# Reading an antibody interface against YgiN

The starting design is an antibody Fv modelled against the quinol monooxygenase YgiN from Sphingobium.

Target: MMLTILVTMTVKAEDADEFEAALNALIPLLRKTEPETLRFDCYRVARQDGVYRLLEAYTSREALDFHINNPATEAQRATFKRLLSGPTEVLTLTPLGGK

Starting design: VH: QVQLQQSGPGLVKPSQTLSLTCGISGDSISTSAAWWNWLRQSPSRGLEWLGRTYVPLRRINDYAVSMKSRITINPDTSRNQFSLQLNSVTPEDTAVYYCARSTITIEDWGGPYFDVWGRGTLVTVSS VL: QSVLTQPPSASGTPGQRVTISCSGSSSNIGDFDVNWYQQVPGKPPKLLIYYDDDRPSGVSDRFSGSKSGTSASLAISGLQSEDEADYYCEAWDSSLSGSVFGGGTKLTVL

Computed backbone of the complex, before any changes:
Amino acid sequence: MMLTILVTMTVKAEDADEFEAALNALIPLLRKTEPETLRFDCYRVARQDGVYRLLEAYTSREALDFHINNPATEAQRATFKRLLSGPTEVLTLTPLGGK
Amino acid sequence: QVQLQQSGPGLVKPSQTLSLTCGISGDSISTSAAWWNWLRQSPSRGLEWLGRTYVPLRRINDYAVSMKSRITINPDTSRNQFSLQLNSVTPEDTAVYYCARSTITIEDWGGPYFDVWGRGTLVTVSS
Amino acid sequence: QSVLTQPPSASGTPGQRVTISCSGSSSNIGDFDVNWYQQVPGKPPKLLIYYDDDRPSGVSDRFSGSKSGTSASLAISGLQSEDEADYYCEAWDSSLSGSVFGGGTKLTVL
């Protein structure tokens, strides 16, 4: 069953540049190694330095599990873990449609 | 509860292939979001990670750099087990071999940790 | 030589607090969580602490973990004779692309 999630990651404002660099390095790795990751859209929240939201979509639960375990992205995931100032928040979404 | 049952010969001659099998009960190698690992322990080298396999969606095998030329780990989804083959063994490969499960979760972003271990199999490499 | 450095032995008397150190580098403990394992002679390692300071279900809160920089520590409070075992730290290492272990610490309860 296809999964759509909204992920919120928060880092200290002084770490924002390093976090964004890791995020920008991650995206082409996902494109190369994760065809089952259908969407990985990253946003900086306006006027909230260090707050990011990611809209992600996967073909299945197994695709999300692979994303978490993908060796190709290990270095970037380690950087995220080090810079996060609190736990990652995850909301599962039901798509209602779009244009 | 998850349990790992190891089997295989305890004596192997130099230059031959060491072969071990780890059976899984209480979990599924085909569907679990988990890595299935082989490790070993000897007095001279301590605990060493040898490699791992991941099965769901896209199979991945990762091997320690020091072992990469000699090691193969194979899942067998029909028997719910996975195997270790280590080629061209020498007496320095004498150790207790363990299988173990490891996992990572999205909420924690942490590295892997070995939460379930087999009982170990002593393999002696000797003429 | 183990990649992570632990003291080879530690000791204490019942009721005391004992700490076991684990020293690594930026490629392992500096970037990745530290896990700890207890090994009673003749048995496999058993997970004691994961993600630096989390305890699995069934592990006493007398065991606690901490990390600072490239070093980690396991603390055992209210020491009991059953705590006599070998203790290993472990972390992923990015330069070796695999898990690395400390050499182990033999804890003796006097």
């Amino acid at each position: 069953m296809m999964l759509t999630i909204l992920v919120t990651m928060t880092v200290k404002a002084e770490d924002a540049d390093e976090f964004e660099a890791a995020l920008n390095a991650l995206i082409p790795l996902l494109r190369k190694t994760e065809p089952e990751t259908l969407r990985f859209d990253c946003y900086r929240v306006a006027r909230q330095d260090g707050v990011y939201r990611l809209l992600e979509a996967y073909t299945s639960r197994e695709a999300l599990d692979f994303h978490i375990n993908n060796p190709a992205t290990e270095a970037q995931r380690a950087t995220f873990k080090r810079l996060l100032s609190g736990p990652t928040e995850v909301l599962t979404l039901t798509p209602l449609g779009g244009k | 509860q998850v349990q790992l049952q190891q089997s295989g010969p305890g004596l192997v001659k130099p230059s031959q292939t060491l072969s071990l099998t780890c059976g899984i009960s209480g979990d599924s190698i085909s569907t679990s979001a988990a890595w299935w690992n082989w490790l070993r322990q000897s007095p001279s080298r301590g605990l060493e990670w040898l490699g791992r396999t991941y099965v769901p969606l896209r199979r991945i095998n990762d091997y320690a750099v020091s072992m990469k030329s000699r090691i193969t780990i194979n899942p067998d989804t029909s028997r719910n087990q996975f195997s270790l083959q280590l080629n061209s063994v020498t007496p320095e490969d004498t150790a207790v071999y363990y299988c173990a499960r490891s996992t990572i979760t999205i909420e924690d972003w942490g590295g892997p940790y070995f939460d379930v271990w087999g009982r170990g199999t002593l393999v002696t490499v000797s003429s | 030589q183990s990649v992570l450095t632990q003291p080879p032995s530690a000791s204490g008397t019942p009721g005391q607090r004992v700490t076991i150190s684990c020293s690594g580098s930026s490629s392992n403990i500096g970037d990745f969580d530290v896990n700890w394992y207890q090994q009673v002679p003749g048995k496999p390692p058993k997970l004691l602490i994961y993600y630096d300071d989390d305890r699995p279900s069934g592990v006493s809160d007398r065991f606690s973990g901490s990390k600072s920089g490239t070093s980690a520590s396991l603390a055992i409070s209210g020491l009991q004779s059953e705590d006599e075992a070998d203790y290993y730290c472990e972390a992923w290492d990015s330069s070796l692309s695999g898990s690395v272990f400390g050499g182990g610490t033999k804890l003796t309860v006097l």

Numbering is sequential along each chain. Heavy CDR-H2 gathers around target Phe66 and forms a salt bridge with target Glu36. Heavy CDR-H3 reaches target Ile68, Arg77 and Lys81, while the light chain meets the stretch from target Glu74 to Arg82.

All structures and changes in binding here are computed, not measured. Each variant is compared with the parent, the best design so far.

## 1. Heavy Thr103 to Val

Does replacing a hydroxyl with a methyl matter?

Prediction: The variant ranks better and becomes the parent. Neither residue keeps steady contact with the target, so contacts do not explain the gain.

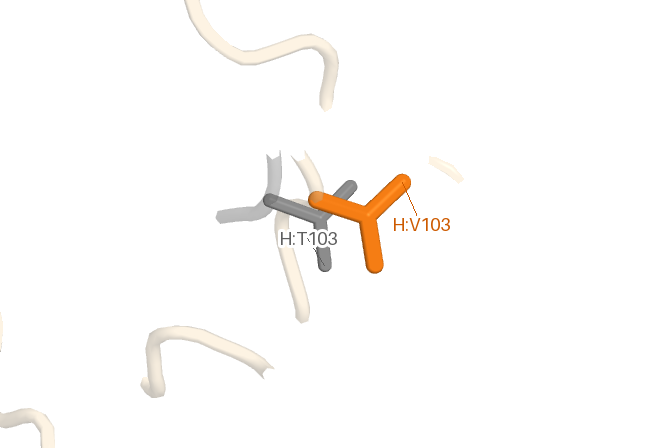
Heavy Thr103 to Val, old side chain gray and new orange, with no target residue (blue in other close-ups) near enough to draw. In every panel, a dashed line is a polar contact in that particular model; the text goes by what most predictions agree on, which may be fewer bonds.

## 2. Heavy Leu57 to Tyr, heavy Ile104 to Trp

Do aromatics suit these aliphatic positions?

Prediction: The pair ranks far worse. In the parent, heavy Leu57 nestles among target Glu36, Glu62, Ala63 and Phe66, and heavy Ile104 meets target Ile68. The variant cannot be placed reliably, perhaps because one or both rings need too much room.

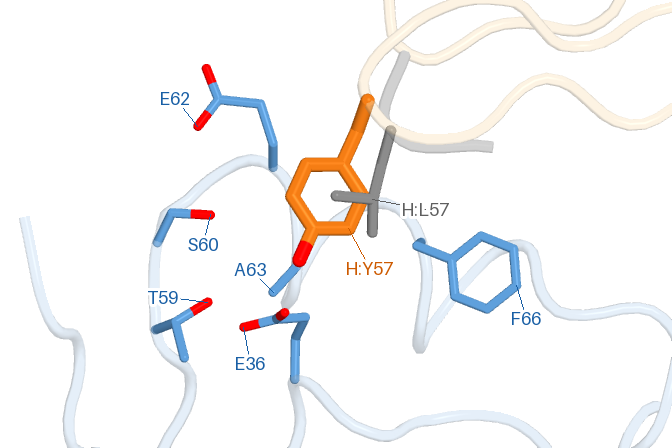
Heavy Leu57 to Tyr, with target Glu36, Glu62, Ala63 and Phe66.

## 3. Heavy Trp109 to Tyr, light Asp33 to Asn

What do a smaller ring and a neutral amide do?

Prediction: Together they are predicted to be neutral. Heavy Tyr109 still lies against target Met9, Arg77, Phe80 and Lys81 but loses the hydrogen bond to target Thr88. Light position 33 trades its salt bridge with target Lys81 for a hydrogen bond. The parent stays.

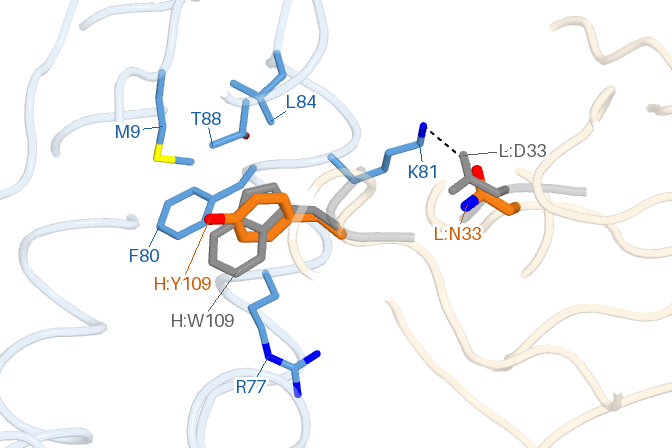
Heavy Trp109 to Tyr and light Asp33 to Asn, with target Met9, Phe80, Lys81 and Thr88.

## 4. Heavy Trp109 to Phe

How does a ring without a polar group fare?

Prediction: It ranks about the same and is not kept. Phenylalanine preserves the packing, adds target Leu84 and rests against target Thr88 without a hydrogen bond. That bond appears dispensable when an aromatic ring fills the site.

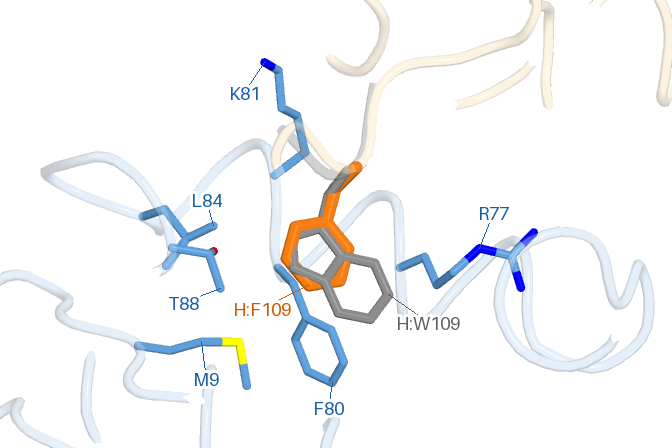
Heavy Trp109 to Phe, with target Met9, Phe80, Leu84 and Thr88.

## 5. Heavy Glu107 to Phe, heavy Asp108 to Ser

What happens when CDR-H3 gives up neighboring acids?

Prediction: Predicted binding is far stronger, and both swaps carry forward. Heavy Glu107 only grazes target Thr88, whereas phenylalanine settles against target Ile5, Leu64 and Val90. Heavy position 108 stays marginal to target Lys81, and light Asp33 gains packing against that lysine. Covering the nonpolar patch is a plausible cause, though neither swap is tested alone.

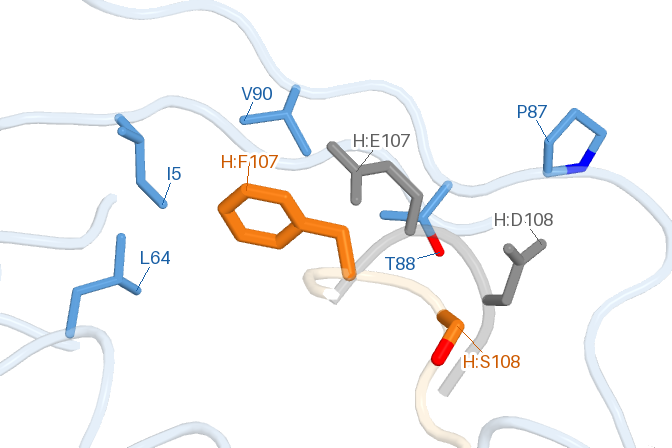
Heavy Glu107 to Phe and Asp108 to Ser, with target Ile5, Leu64 and Val90.

## 6. Heavy Arg58 to Glu, light Asp33 to Trp

What follows from reversing one charge and removing another?

Prediction: The calculation strongly disfavors the pair and finds no dependable pose. The parent's salt bridges join heavy Arg58 to target Glu36 and light Asp33 to target Lys81. Neither new residue can make its predecessor's bridge, and heavy Glu58 may repel the target acid.

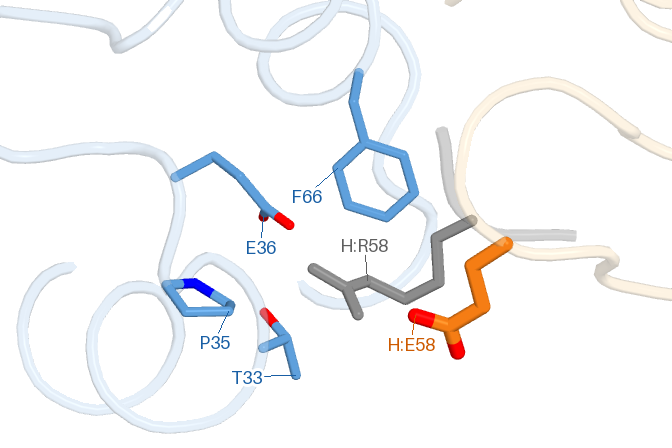
Heavy Arg58 to Glu, overlaid on the parent's pose, with target Pro35, Glu36 and Phe66.

## 7. Heavy Ile106 to Val, heavy Gly110 to Leu

How does CDR-H3 respond to redistributed bulk?

Prediction: The variant underperforms badly in silico, with no reliable placement. In the parent, heavy Ile106 leans on target Ile68 and heavy Gly110 just brushes target Lys81. Valine may shorten a useful contact, or leucine may disturb a loop shape that needs glycine.

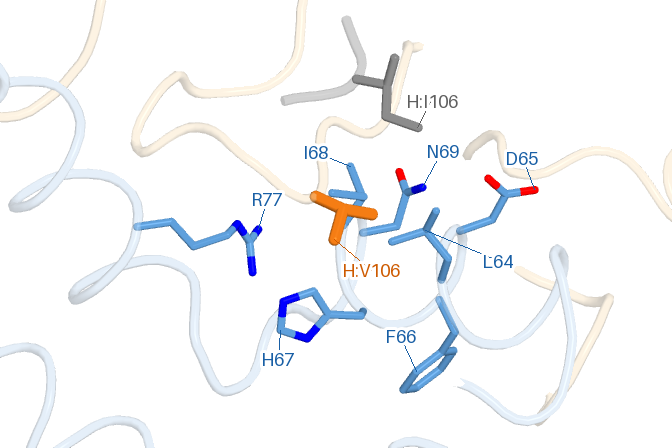
Heavy Ile106 to Val, overlaid on the parent's pose, with target Leu64, Asp65 and Ile68.

## 8. Heavy Tyr54 to Ser

Can a small hydroxyl side chain stand in for tyrosine?

Prediction: This swap ranks far worse. The parent's ring lies against target Phe66 and Asn69, and without it the complex is uncertain. Serine is probably too short to cover that surface.

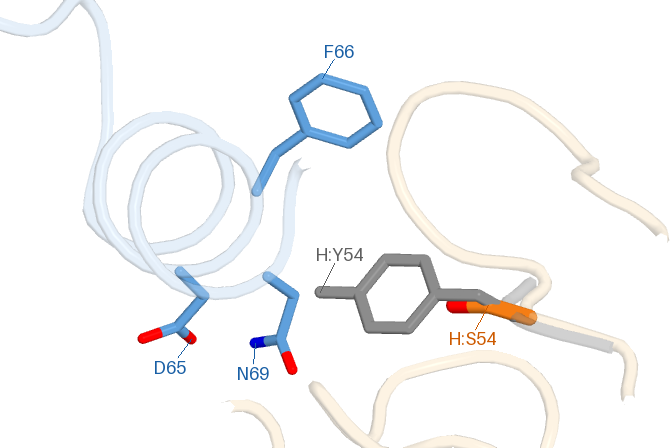
Heavy Tyr54 to Ser, overlaid on the parent's pose, with target Asp65, Phe66 and Asn69.

## 9. Heavy Arg52 to Asn

What does a shorter, uncharged residue do here?

Prediction: It is predicted to be strongly deleterious. Heavy Arg52 only skims target Pro71, so direct contacts do not explain why the pose becomes unreliable. The arginine may support neighboring binder residues.

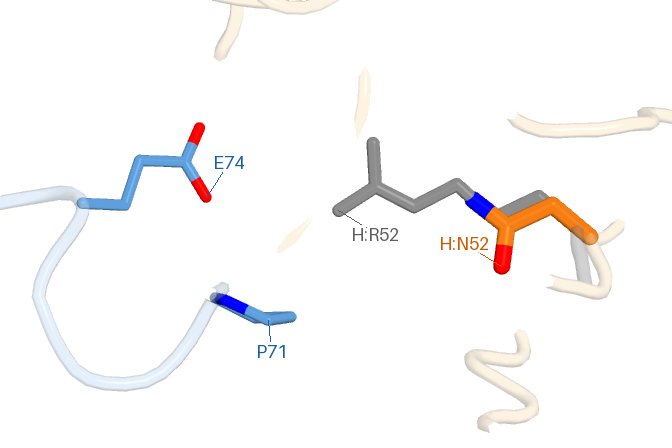
Heavy Arg52 to Asn, overlaid on the parent's pose, with target Pro71 and Glu74.

## 10. Heavy Tyr54 to Glu

Does a charged residue longer than serine suit this site?

Prediction: Predicted binding is far weaker, and no convincing pose emerges. Like serine, glutamate offers no ring to target Phe66 and Asn69, suggesting that tyrosine's broad face matters.

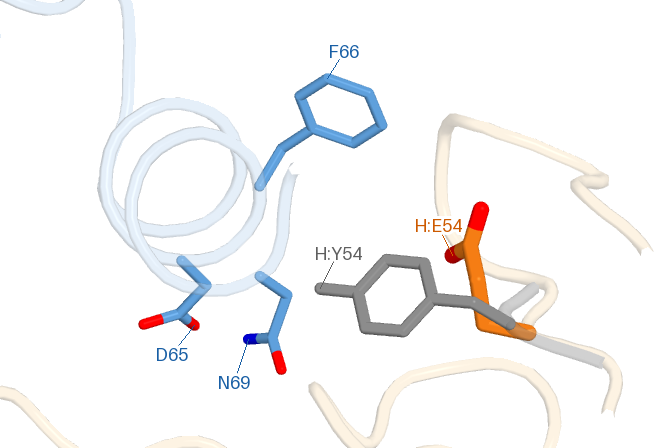
Heavy Tyr54 to Glu, overlaid on the parent's pose, with target Asp65, Phe66 and Asn69.

## 11. Heavy Leu57 to Arg, heavy Gly110 to Leu

How does a positive charge near target acids fare alongside a bulkier CDR-H3?

Prediction: The combination ranks far worse. Arginine could in principle pair with target Glu36 or Glu62, which heavy Leu57 touches, yet the variant has no trustworthy pose. Heavy Gly110, on the fringe of target Lys81, also becomes leucine in variant 7, so that swap could account for both losses.

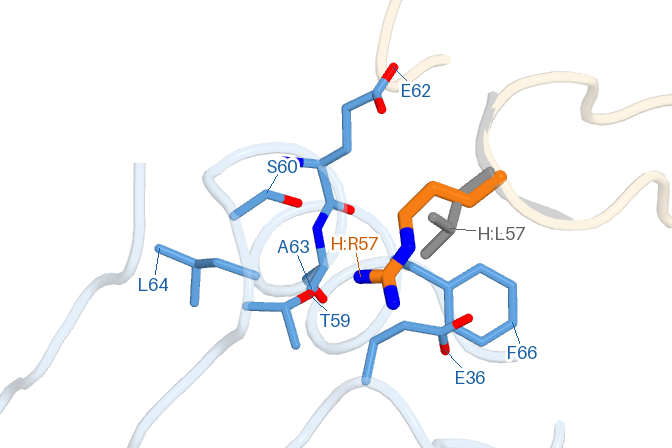
Heavy Leu57 to Arg, overlaid on the parent's pose, with target Glu36, Glu62 and Phe66.

## 12. Heavy Trp109 to Phe, light Trp92 to Leu

What if both tryptophans become smaller nonpolar residues?

Prediction: The variant outperforms the parent in silico and replaces it. Hydrogen bonds to target Thr88 and Glu74 disappear, but heavy Phe109 keeps the ring's packing and light Leu92 still rests on target Glu74. The heavy swap alone is neutral in variant 4, which points toward the light swap, although that test uses an earlier parent.

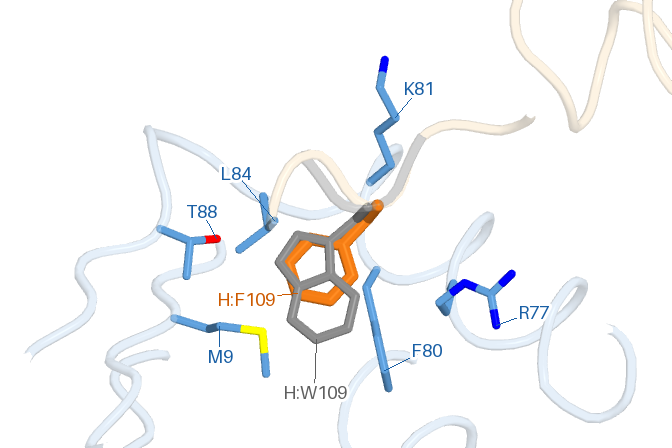
Heavy Trp109 to Phe, with target Met9, Arg77, Phe80 and Lys81.

## 13. Heavy Ser108 to Ile, light Asp33 to Ser

What comes of changing the neighbors of target Lys81?

Prediction: The pair is strongly disfavored by the calculation and cannot be positioned with confidence. In the parent, light Asp33 both packs and pairs with the lysine, while heavy Ser108 hardly reaches it. Light position 33 tolerates losing its charge in variant 3, so serine's shorter reach or isoleucine's bulk may matter more.

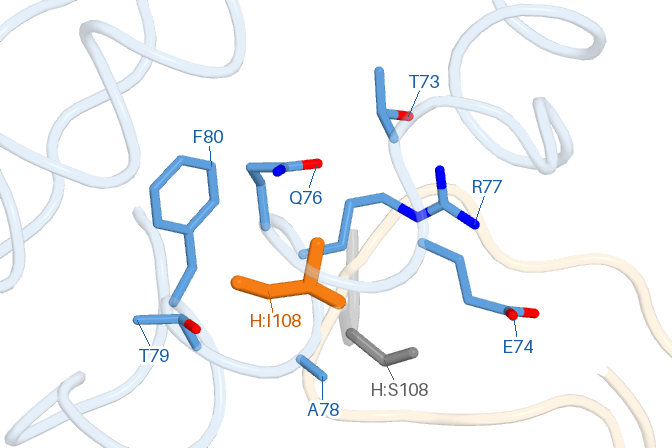
Heavy Ser108 to Ile, overlaid on the parent's pose, with target Glu74, Arg77 and Ala78.

## 14. Light Leu92 to Ala

Can this position shrink further?

Prediction: Alanine ranks far worse. It loses leucine's steady contact with target Glu74, although light Phe32 now touches that residue. A lone methyl seems too small to fill the space.

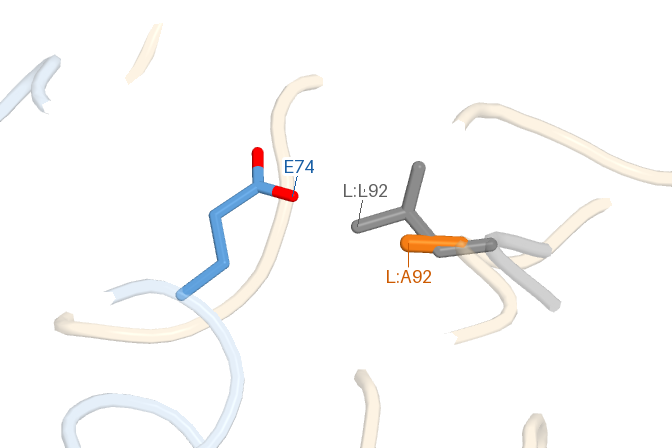
Light Leu92 to Ala, with target Glu74.

## 15. Heavy Ser108 to Asp, light Leu92 to Trp

How do these starting residues fare in the current parent?

Prediction: Predicted binding is far weaker. Heavy Asp108 gains a salt bridge to target Lys81, and light Trp92 regains its hydrogen bond to target Glu74. However, packing is lost between heavy Trp35 and target Pro71, heavy Ile104 and target Asn69, and heavy Phe109 and target Thr88. The polar gains may come at the cost of overall fit.

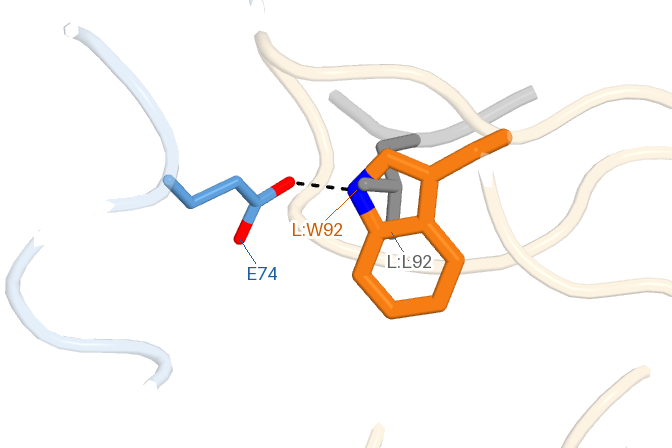
Light Leu92 to Trp, with target Glu74.

## 16. Heavy Tyr54 to Thr, heavy Arg58 to Met

Do a branched alcohol and a neutral chain suit CDR-H2?

Prediction: They underperform by a wide margin in silico, leaving the pose unresolved. Both parent residues touch target Phe66, and heavy Arg58 also pairs with target Glu36. Losing the ring could suffice, as variants 8 and 10 suggest, so methionine's own effect is unknown.

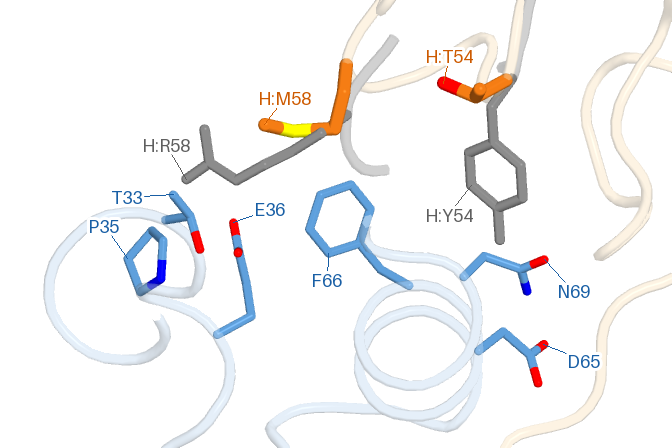
Heavy Tyr54 to Thr and Arg58 to Met, overlaid on the parent's pose, with target Glu36, Phe66 and Asn69.

## 17. Heavy Ile104 to Leu, heavy Phe107 to Thr

What do a shifted branch and a small polar residue do?

Prediction: The pair is predicted to be strongly deleterious. Heavy Leu104 keeps target Ile68 but loses target Asn69. Heavy Thr107 gives up the ring's nonpolar packing and only brushes target Thr88 and Val90. Heavy Tyr54 also stops packing against target Phe66, as does light Asp33 against target Lys81, suggesting a wider loosening.

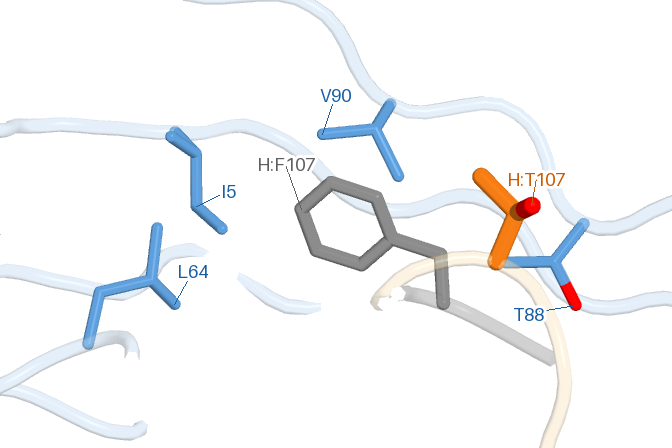
Heavy Phe107 to Thr, with target Ile5, Leu64, Thr88 and Val90.

## What this target wants from a binder

Variant 12 is best overall, ranking far better than the start with a confidently predicted interface. It carries heavy Thr103 to Val, Glu107 to Phe, Asp108 to Ser and Trp109 to Phe, plus light Trp92 to Leu.

Final design: VH: QVQLQQSGPGLVKPSQTLSLTCGISGDSISTSAAWWNWLRQSPSRGLEWLGRTYVPLRRINDYAVSMKSRITINPDTSRNQFSLQLNSVTPEDTAVYYCARSVITIFSFGGPYFDVWGRGTLVTVSS VL: QSVLTQPPSASGTPGQRVTISCSGSSSNIGDFDVNWYQQVPGKPPKLLIYYDDDRPSGVSDRFSGSKSGTSASLAISGLQSEDEADYYCEALDSSLSGSVFGGGTKLTVL

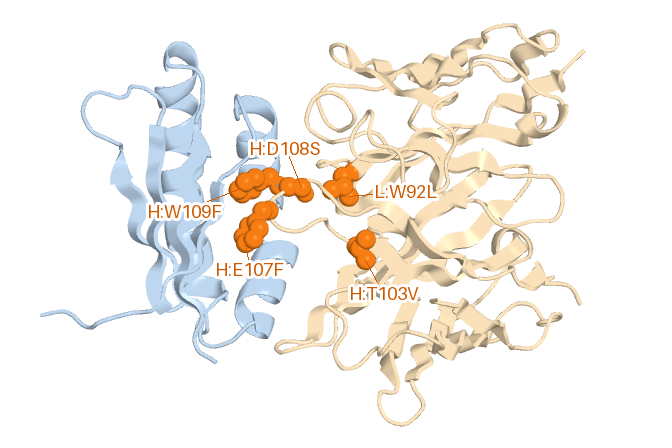
The final complex, target pale blue and binder pale orange, with side chains that differ from the start as orange spheres.

The predictions favor a largely nonpolar CDR-H3 face: heavy Phe107 over target Ile5, Leu64 and Val90, an aromatic at heavy 109 beside target Met9 and Phe80, and heavy Ile104 and Ile106 against target Ile68. They also prefer valine to threonine at heavy 103, without direct contact.

Around target Phe66, they favor keeping heavy Tyr54, along with heavy Leu57 and the salt-bridging heavy Arg58, though the last two are changed only in pairs. On the light chain, they favor a medium-sized leucine at 92 against target Glu74 and a polar partner for target Lys81 at 33.

Single swaps argue against small or acidic replacements for heavy Tyr54, asparagine at heavy 52 and alanine at light 92. Paired swaps caution, less specifically, against added bulk at heavy 57, 104, 108 and 110, and against polar bonds gained at the expense of packing.